The target is a Nuclear transport factor 2 family protein from Gammaproteobacteria; the sequence shown may be one domain of it.

Target sequence: MRTLSYDLFTNLLKRFPCAFLLSLALIGSTSAQAQISSKDAVKTLEAFFSALSVEAYGNGDLEALVTDDFVIFEMGQRFTLPEFKAFLASANYADWHATDWVISNYTVTSDQSSAHIFYQNDGVFLFPDQDKPDALRQQTNLWLESALVVKDGDTLKLKFLQSENVSRIETAANRVD

Starting binder, 63 residues: SEELAELQEFMAENVPEVRKADADGDDERIDELFAEFQERLAKLSESERRIAIASLIWRLSRR

The predicted pose of the binder on its target:
């Protein structure tokens, strides 16, 4: 009959401190402390503009991309998401033909819980002419913008967006289809 | 709200009048129209005032 002695078992553990080293390795490997990557922060911002586009706007995807306390500064006004949607409705956004944004020149500063992004946004919009119902107007915009992305559970969400319009040029759109 | 919807309709009808008055140099007419806008604006909540001001800026920035 073989009896495993308590003293033999404890002596073997003293000779193999791997359990202690493994415990330290496990403590040091928690991913909850990982810095938010620039790629993931920019992806979150790009998803917001994709969901805002005229093609996607009616899908209602914006709400999942922002925090409950999301704020946008636009047109010199502070808006919640519902207020911003009410502004877009007042501009007849449902009738617009195109919203194209090109976001570039990113600078990202992040930690484990948030990422701040400032960037350039070049936008081209197509919408009906108020005076010629069969014609389109093109608006070309340059914005300088900043955004705050935060960790919300296992996902990233936009908490804040600010736009400063640098230029806005509106012309007749002479498209031949 | 009903007040915001009425103000949006007021703006839709009267922004062209502001442009005409501006082209004609009729400053008195411009003042009358903005005074009515401001009076209607005062009936709105702070939230709805922000929407209405942005809506006016948007409409005026269009040609």
């Amino acid at each position: 009959m073989r009896t495993l002695s308590y003293d033999l078992f404890t002596n073997l553990l003293k000779r193999f401190p791997c359990a202690f080293l493994l415990s330290l390795a496990l403590i040091g490997s928690t991913s909850a402390q990982a810095q938010i990557s620039s790629k993931d922060a920019v992806k979150t911002l790009e998803a917001f503009f994709s969901a805002l586009s005229v093609e996607a706007y009616g899908n209602g995807d914006l709400e999942a991309l922002v925090t409950d306390d999301f704020v946008i500064f636009e047109m010199g006004q502070r808006f919640t998401l519902p207020e911003f949607k009410a502004f877009l409705a007042s501009a007849n956004y449902a009738d617009w033909h195109a919203t194209d944004w090109v976001i570039s020149n990113y600078t990202v500063t992040s930690d484990q819980s948030s990422a701040h992004i400032f960037y350039q946004n070049d936008g081209v919009f197509l919408f009906p002419d108020q005076d010629k119902p069969d014609a389109l107007r093109q608006q070309t915009n340059l914005w300088l913008e900043s955004a705050l992305v935060v960790k919300d559970g296992d996902t990233l969400k936009l908490k804040f967006l600010q736009s400063e319009n640098v230029s806005r040029i509106e012309t007749a759109a002479n498209r031949v289809d | 709200s009903e007040e915001l919807a009425e103000l949006q309709e007021f703006m839709a009808e009267n922004v062209p009048e502001v442009r005409k008055a501006d082209a004609d140099g009729d400053d008195e007419r411009i003042d009358e129209l903005f005074a009515e806008f401001q009076e209607r604006l005062a009936k709105l909540s702070e939230s709805e005032r922000r929407i209405a001001i942005a809506s006016l800026i948007w409409r005026l920035s269009r040609r």

The structures are computed models, and every verdict on binding below rests on a predicted score for the interface, not on a measurement.

## Phe10Trp/Ile30Val

The starting design is the first parent sequence. What happens if Phe10 on helix 1 becomes the larger aromatic Trp, while Ile30 on helix 2 is trimmed to Val?

The pair is predicted to be helpful, and this candidate becomes the parent sequence. Neither position has a steady contact with the target, before or after. The benefit therefore has no visible source at the interface, and the two swaps cannot be told apart.

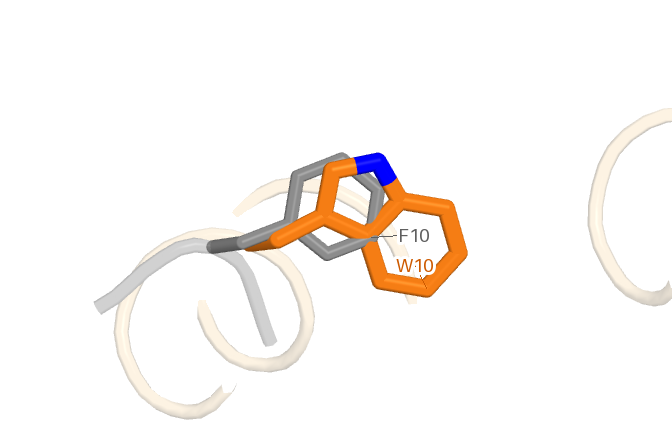
Close-up of Phe10Trp, with the old side chain gray, the new one orange and the target's residues blue; no target residue is close enough to be drawn. Here and below, any dashes link polar atoms that lie close in one sampled model; the discussion ignores those that don't recur across predictions.

## Ile51Val/Arg62Asn

Ile51 lies on helix 3 and Arg62 in the loop after it. Can the first lose a little bulk and the second its charge?

The calculation strongly disfavors this candidate, so the parent sequence stays. There, Ile51 packs against the target's Glu83 and Ala86, while Arg62 lies on Phe127 and forms a salt bridge with Glu170. With both swaps, the model finds no reliable placement for the binder. Asn cannot replace the salt bridge, which may be part of the trouble, but the smaller Val could matter as much.

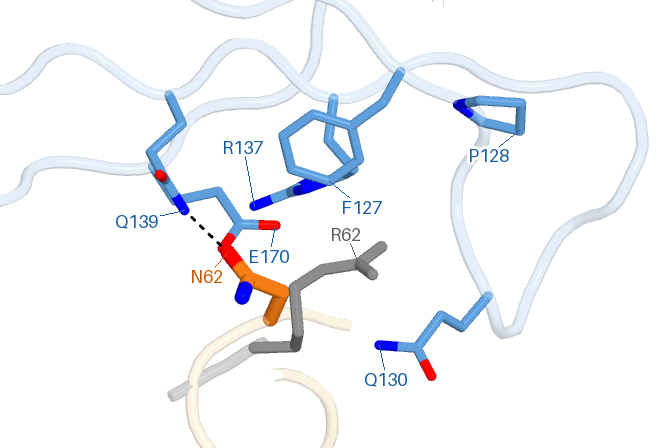
Close-up of Arg62Asn, with the target's Phe127, Glu170 and neighboring residues.

## Ala12Asn/Ser55Ala

Here one position gains a polar group and another gives one up: Ala12 on helix 1 becomes Asn, and Ser55 on helix 3 becomes Ala. How does the trade come out?

It is favored by the calculation, and both swaps are carried forward. Ser55 had a hydrogen bond to the target's Ser90; Ala55 has only light contact with Ser90 and Phe87. Asn12, like Ala12, has no steady contact. A small nonpolar side chain probably suits the neighborhood of Phe87, though the pair does not show which swap helps.

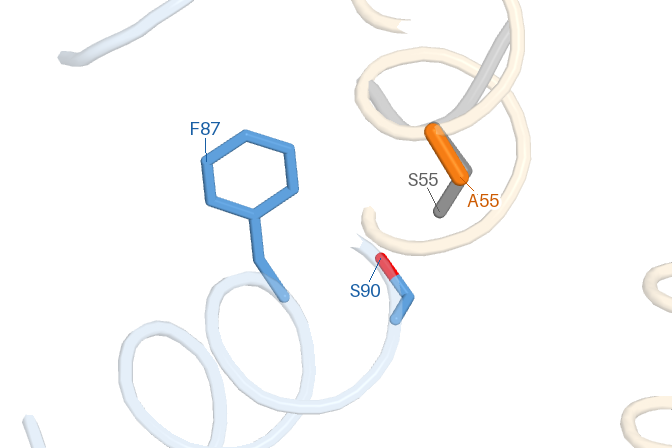
Close-up of Ser55Ala, with the target's Phe87 and Ser90.

## Gln8Ala/Arg63Tyr

Gln8 on helix 1 is cut back to Ala, and Arg63, the last residue, becomes Tyr. Is an aromatic ring a fair exchange for a charge at the chain's end?

This candidate is predicted to be harmful, and it is set aside. Ala8 actually packs on the target's Ser90, which Gln8 only grazed. Arg63 had loose contact with Arg137 and Glu170, and Tyr63 has no steady contact. Elsewhere, Ile51 gains packing on Phe87 and Ser61 a hydrogen bond to Arg168, while Ile53 loses its packing on Gln77. Tyr offers Glu170 no positive charge, a possible reason for the decline.

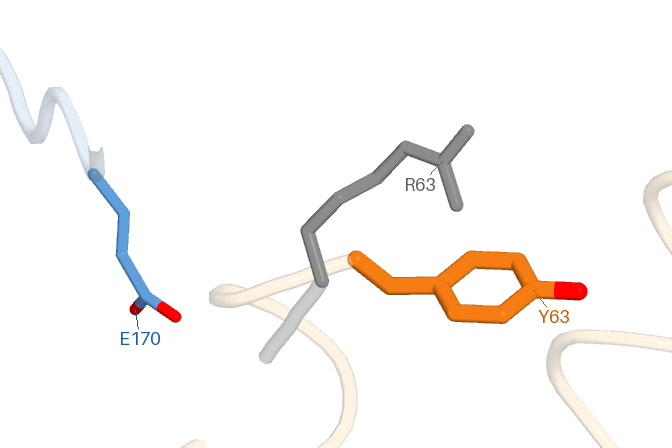
Close-up of Arg63Tyr, with the target's Glu170.

## Ser47Arg/Ser61Arg

Two serines on helix 3, one near its start and one near its end, both become Arg. Does added positive charge help at either place?

The double swap is predicted to be very harmful, and the parent sequence is kept. In it, Ser47 hydrogen-bonds to the target's Glu83 and Ser61 sits loosely by Arg168. The new candidate has no dependable modelled pose. Arg61 would bring positive charge towards the positive Arg168, a plausible problem. Charge alone does not argue against Arg47, which would face an acidic residue.

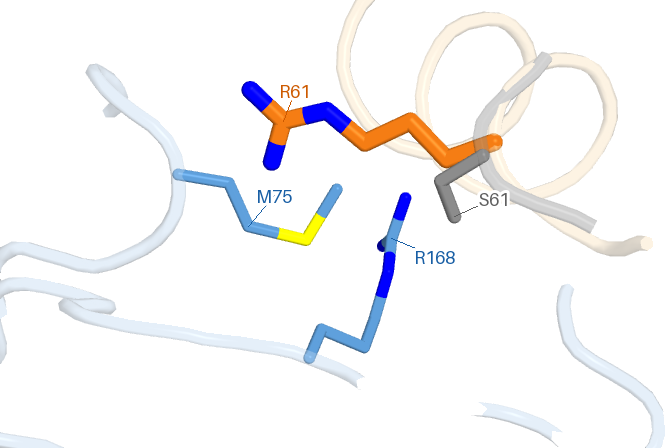
Close-up of Ser61Arg, with the target's Met75 and Arg168.

## Ile51Leu/Arg62Lys

These are conservative changes: Ile51 to Leu, equally nonpolar, and Arg62 to Lys, equally positive. Is keeping the general character enough?

Not according to the calculation, which disfavors the candidate by a wide margin; it goes no further. The parent's packing of Ile51 on Glu83 and Ala86, and Arg62's contacts with Phe127 and Glu170, give way to a model with no trustworthy placement. Leu is as large as Ile but branches differently, so shape may count at position 51. The contacts cannot confirm that, or clear Lys62 of blame.

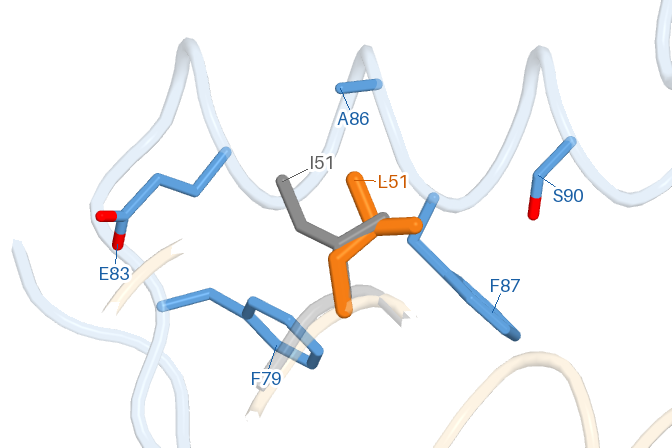
Close-up of Ile51Leu, with the target's Phe79, Glu83, Ala86, Phe87 and Ser90.

## Arg50Ser/Arg63Glu

Two arginines are replaced, Arg50 on helix 3 by a small polar Ser and Arg63 at the chain's end by an acidic Glu. Can the interface spare them?

The candidate is predicted to be harmful, and the parent sequence is unchanged. Arg50 packs on the target's Gln77, hydrogen-bonds to the backbone of Arg78 and forms a salt bridge with Glu83. Ser50 retains packing on Gln77 and adds Phe79, but the polar links go. Glu63, for its part, ends up close to Asp131. Losing positive charge beside one acid and placing negative charge near another both look unfavorable, and either could account for the result.

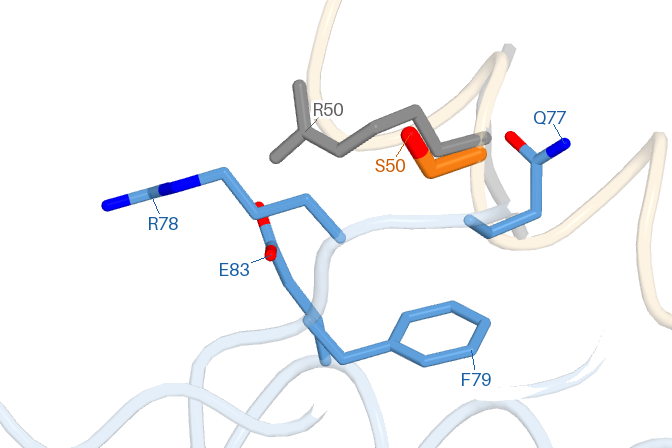
Close-up of Arg50Ser, with the target's Gln77, Arg78, Phe79 and Glu83.

## Ser47Pro/Ala54Leu

Ser47 becomes Pro, and Ala54, in the middle of helix 3, becomes the bulkier Leu. Would more nonpolar surface at position 54 pay off?

The pair is strongly disfavored by the calculation and is not carried forward. Ala54 already packs on the target's Phe79 and Phe87, and Ser47 hydrogen-bonds to Glu83. After the swaps, no pose can be relied on. Leu may simply be too large where Ala fits closely, but Pro47 also removes a hydroxyl, so the blame stays shared.

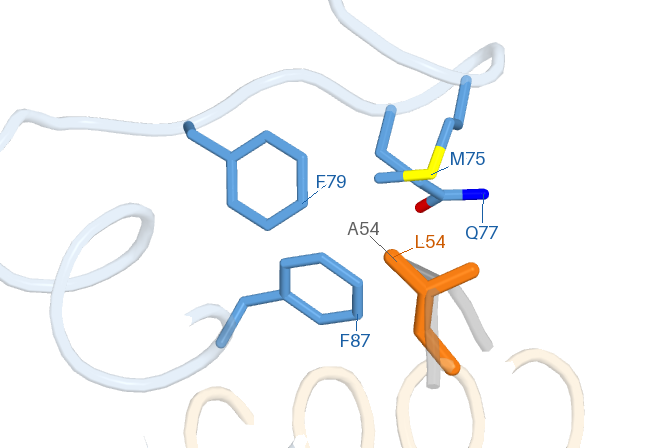
Close-up of Ala54Leu, with the target's Met75, Gln77, Phe79 and Phe87.

## Leu4Phe/Leu56Phe

Leu4 on helix 1 and Leu56 on helix 3 both become Phe, exchanging one nonpolar side chain for a larger, aromatic one. Does this reach the target at all?

The swaps are predicted to be helpful, and both enter the parent sequence. Neither position touches the target steadily, before or after. The differences appear elsewhere: Gln8 now hydrogen-bonds to the target's Ser90, and Ile51 adds packing on Phe79 and Phe87. The larger rings may act indirectly, through the binder's own packing, but the contacts do not prove it.

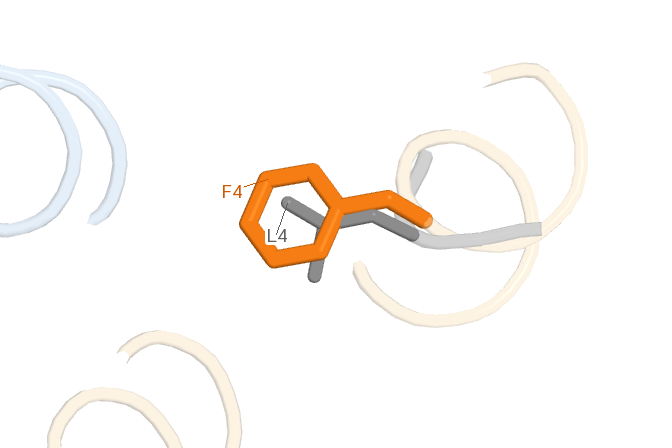
Close-up of Leu4Phe; no target residue is close enough to be drawn.

## Ala55Asp/Arg59Lys

On helix 3, Ala55 becomes the acidic Asp and Arg59 becomes Lys, one positive residue for another. What does position 55 make of a charge?

The calculation disfavors the candidate heavily, and the parent sequence remains in place. Asp55 packs on the target's Ser90, where Ala55 had only light contact with Ser90 and Phe87. Arg59 hydrogen-bonds to both the backbone and the side chain of Ser90; Lys59 keeps only the backbone link. Also gone are Gln8's hydrogen bond to Ser90, Ile51's packing on Phe79 and Arg62's salt bridge with Glu170. A charged group beside Phe87 is a likely mismatch, though Lys59 may contribute.

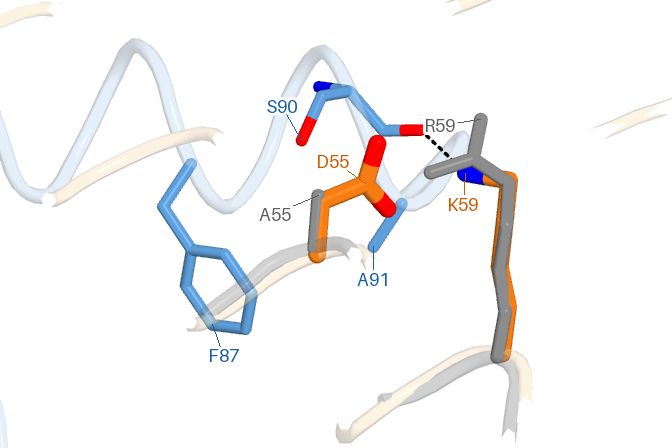
Close-up of Ala55Asp/Arg59Lys, the old binder laid onto the new pose, with the target's Phe87, Ser90 and Ala91.

## Glu17Lys/Ile57Asn

Glu17 on helix 1 reverses its charge as Lys, and Ile57 on helix 3 turns polar as Asn. How much does the interface depend on them?

Little, it seems: the pair is predicted to be harmless, with no real change either way, and it is not adopted. Residue 17 has no steady contact in either version. Ile57 packs on the target's Met75, which Asn57 only grazes. Ile53's packing on Gln77 and Arg59's hydrogen bond to the Ser90 side chain also disappear. Contact with Met75 at this edge may be worth little, unless Lys17 hides a cost.

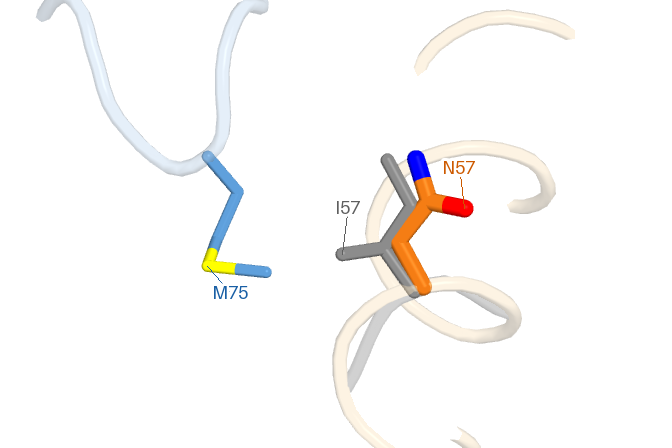
Close-up of Ile57Asn, with the target's Met75.

## Ala55Gly/Arg59Gln

Positions 55 and 59 change together again, this time to Gly, with no side chain beyond hydrogen, and to the neutral Gln. Is this a gentler pairing?

It is still predicted to be harmful, and the parent sequence stands. Gly55 keeps the same light contact with the target's Phe87 and Ser90. Gln59 loses both of Arg59's hydrogen bonds to Ser90, and Gln8's bond to that residue goes too. Trp58 gains packing on Met75 but loses Gln139, and Arg62 now packs on Glu170. Gln is shorter than Arg, which may explain the lost contacts at 59, but Gly55 is not ruled out as a cause.

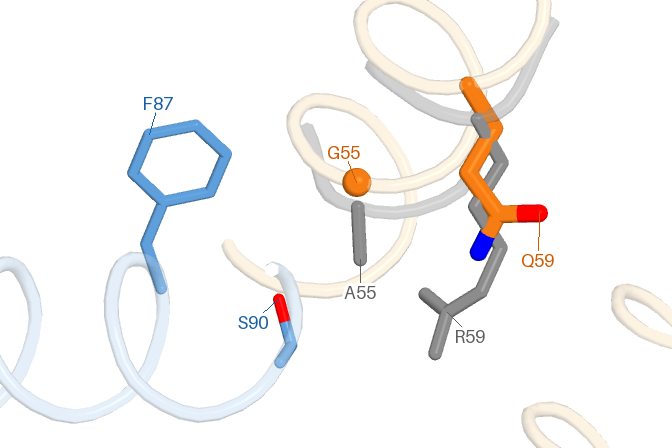
Close-up of Ala55Gly/Arg59Gln, with the target's Phe87 and Ser90.

## Ala54Tyr/Ser61Gly

Ala54 becomes Tyr, a large aromatic, and Ser61 loses its side chain as Gly. Could a ring at position 54 find partners among the target's own aromatics?

The candidate is predicted to be very harmful, and it is dropped. Ala54 packs on the target's Met75, Phe79 and Phe87, and Ser61 lies loosely by Arg168. With the swaps, the modelled complex is no longer dependable. Tyr is probably too bulky for a place that Ala fills, in keeping with the earlier Leu candidate, though each had a second swap.

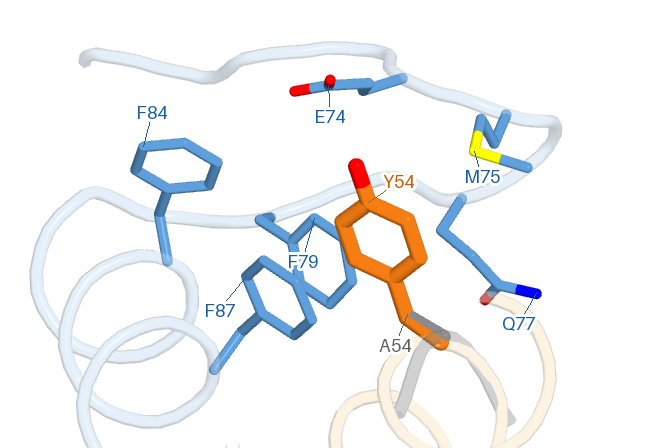
Close-up of Ala54Tyr, with the target's Met75, Phe79, Phe87 and neighboring residues.

## Ile51Trp/Ser61His

Ile51 has been tried smaller and reshaped; now it becomes the much larger Trp, while Ser61 becomes His. Does greater size do better?

Again the calculation is strongly against it, and the parent sequence is retained. Ile51 there packs on the target's Phe79, Glu83, Ala86 and Phe87, and none of this survives in a pose worth trusting. Trp is likely too large for a spot enclosed by four residues. His61, near Arg168, cannot be excluded as a contributor.

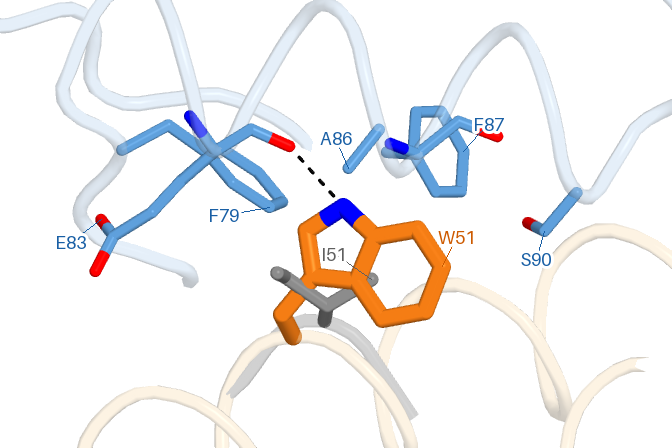
Close-up of Ile51Trp, with the target's Phe79, Glu83, Ala86, Phe87 and Ser90.

## Arg50Glu/Ala55Gln

Arg50 has its charge reversed as Glu, and Ala55 becomes the longer, polar Gln. What should a negative charge do at position 50?

The pair is predicted to do great harm, and it is not kept. Arg50 has its salt bridge with the target's Glu83, its hydrogen bond to the backbone of Arg78 and its packing on Gln77, while Ala55 lightly touches Phe87 and Ser90. The changed binder has no convincing placement. Glu50 would set like charge against Glu83, a probable cause, with Gln55 a possible second.

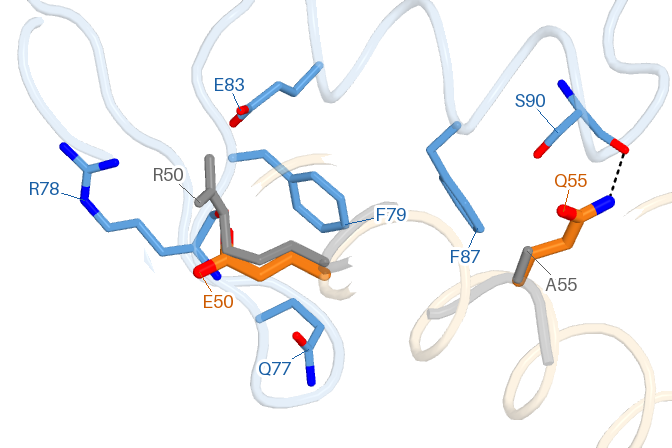
Close-up of Arg50Glu/Ala55Gln, with the target's Gln77, Arg78, Phe79, Glu83, Phe87 and Ser90.

## Gln8Asn/Arg59Leu

Gln8 is shortened to Asn, keeping its amide, and Arg59 becomes the nonpolar Leu. Can position 59 do without polar chemistry altogether?

The candidate is favored by the calculation and becomes the parent sequence. Asn8 keeps both the hydrogen bond to the target's Ser90 and the packing on it. Leu59 gives up Arg59's hydrogen bonds to Ser90 for light contact with Ser90, Asn92 and Gln130. Asn12 gains a hydrogen bond to Asn92, Ala55 packs on Ser90 and Trp58 on Met75. Against that, Ile53 loses Gln77, Trp58 loses Gln139 and Arg62 loses its salt bridge with Glu170. The new contacts may outweigh the lost ones, but neither swap can claim the gain alone.

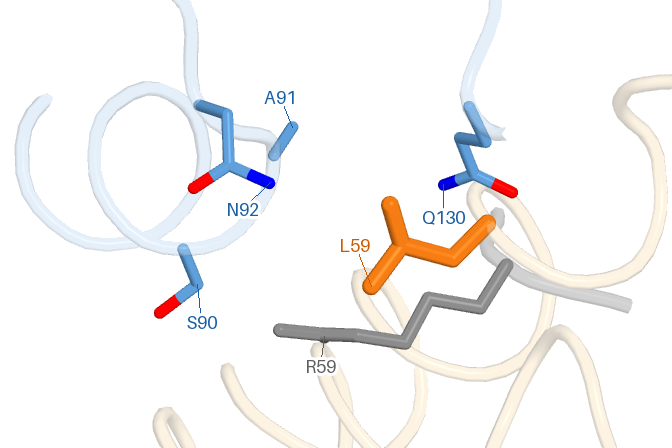
Close-up of Arg59Leu, with the target's Ser90, Ala91, Asn92 and Gln130.

## Arg19Thr/Arg62Glu

Arg19 on helix 1 becomes the short Thr, and Arg62 has its charge reversed as Glu. Are these two arginines still needed?

The swaps are predicted to be harmful, and the parent sequence is left as it was. Arg19 hydrogen-bonds to and packs on the target's Gln130; Thr19, probably too short to reach, has no steady contact. Arg62 packs on Phe127 and Gln130 and hydrogen-bonds to the backbone of Pro128. Glu62 keeps Phe127 and makes a hydrogen bond to Arg137 through its own backbone. Trp58 shifts as well, gaining Phe125, Gln139 and Arg168 but losing Phe127.

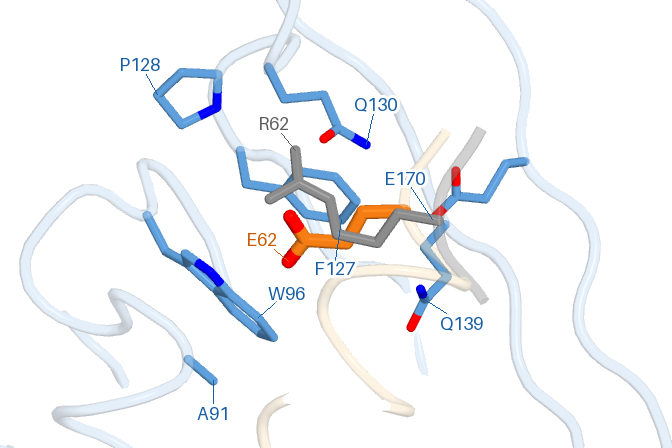
Close-up of Arg62Glu, with the target's Phe127, Pro128, Gln130, Glu170 and neighboring residues.

## The design that stands

The best candidate overall is the one carrying Gln8Asn/Arg59Leu on top of the earlier accepted swaps. It is predicted to be far better than the starting design, with a confidently modelled interface.

Final binder: SEEFAELNEWMNENVPEVRKADADGDDERVDELFAEFQERLAKLSESERRIAIAAFIWLLSRR

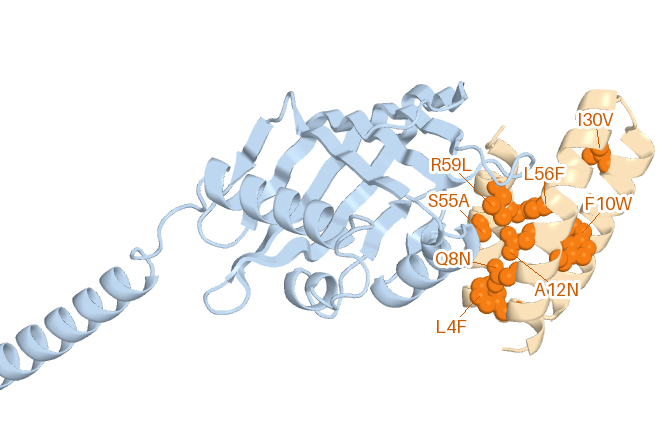
The whole final complex, target pale blue and binder pale orange, with the side chains that differ from the start as orange spheres.

## What this target wants from a binder

The predictions favor a helix 3 with a closely fitted nonpolar face. Ile51 sits among the target's Phe79, Glu83, Ala86 and Phe87, and Val, Leu and Trp there all came with large predicted losses. Ala54 and Ala55 lie near Phe87, and small nonpolar side chains look best: Leu or Tyr at 54, and Asp, Gln or Gly at 55, all fared worse. Trp58 covers Met75, Phe87, Ala91, Trp96 and Phe127; it was never changed, so its importance is inferred from contacts alone.

Around this face, polar partners matter. Position 50 favors Arg, which meets Glu83 and the backbone of Arg78, and position 47 favors Ser, which also bonds to Glu83. Arg62 seems worth keeping, since Asn, Lys and Glu each appeared in a disfavored candidate; so does Arg63, with Tyr and Glu. On helix 1, Asn8, Asn12 and Arg19 reach Ser90, Asn92 and Gln130.

Position 57 looks tolerant. Position 59 accepts Leu, while Lys and Gln failed only alongside changes at 55, so their own effect is unknown. Ser61 is equally unsettled, because Arg, Gly and His there were always paired with a swap at a sensitive position.

What the predictions advise against is bulk at 54, any change of size or shape at 51, charge at 55, and negative charge facing Glu83 or Asp131. Because every candidate combined two swaps, these are leanings for single positions, not proofs.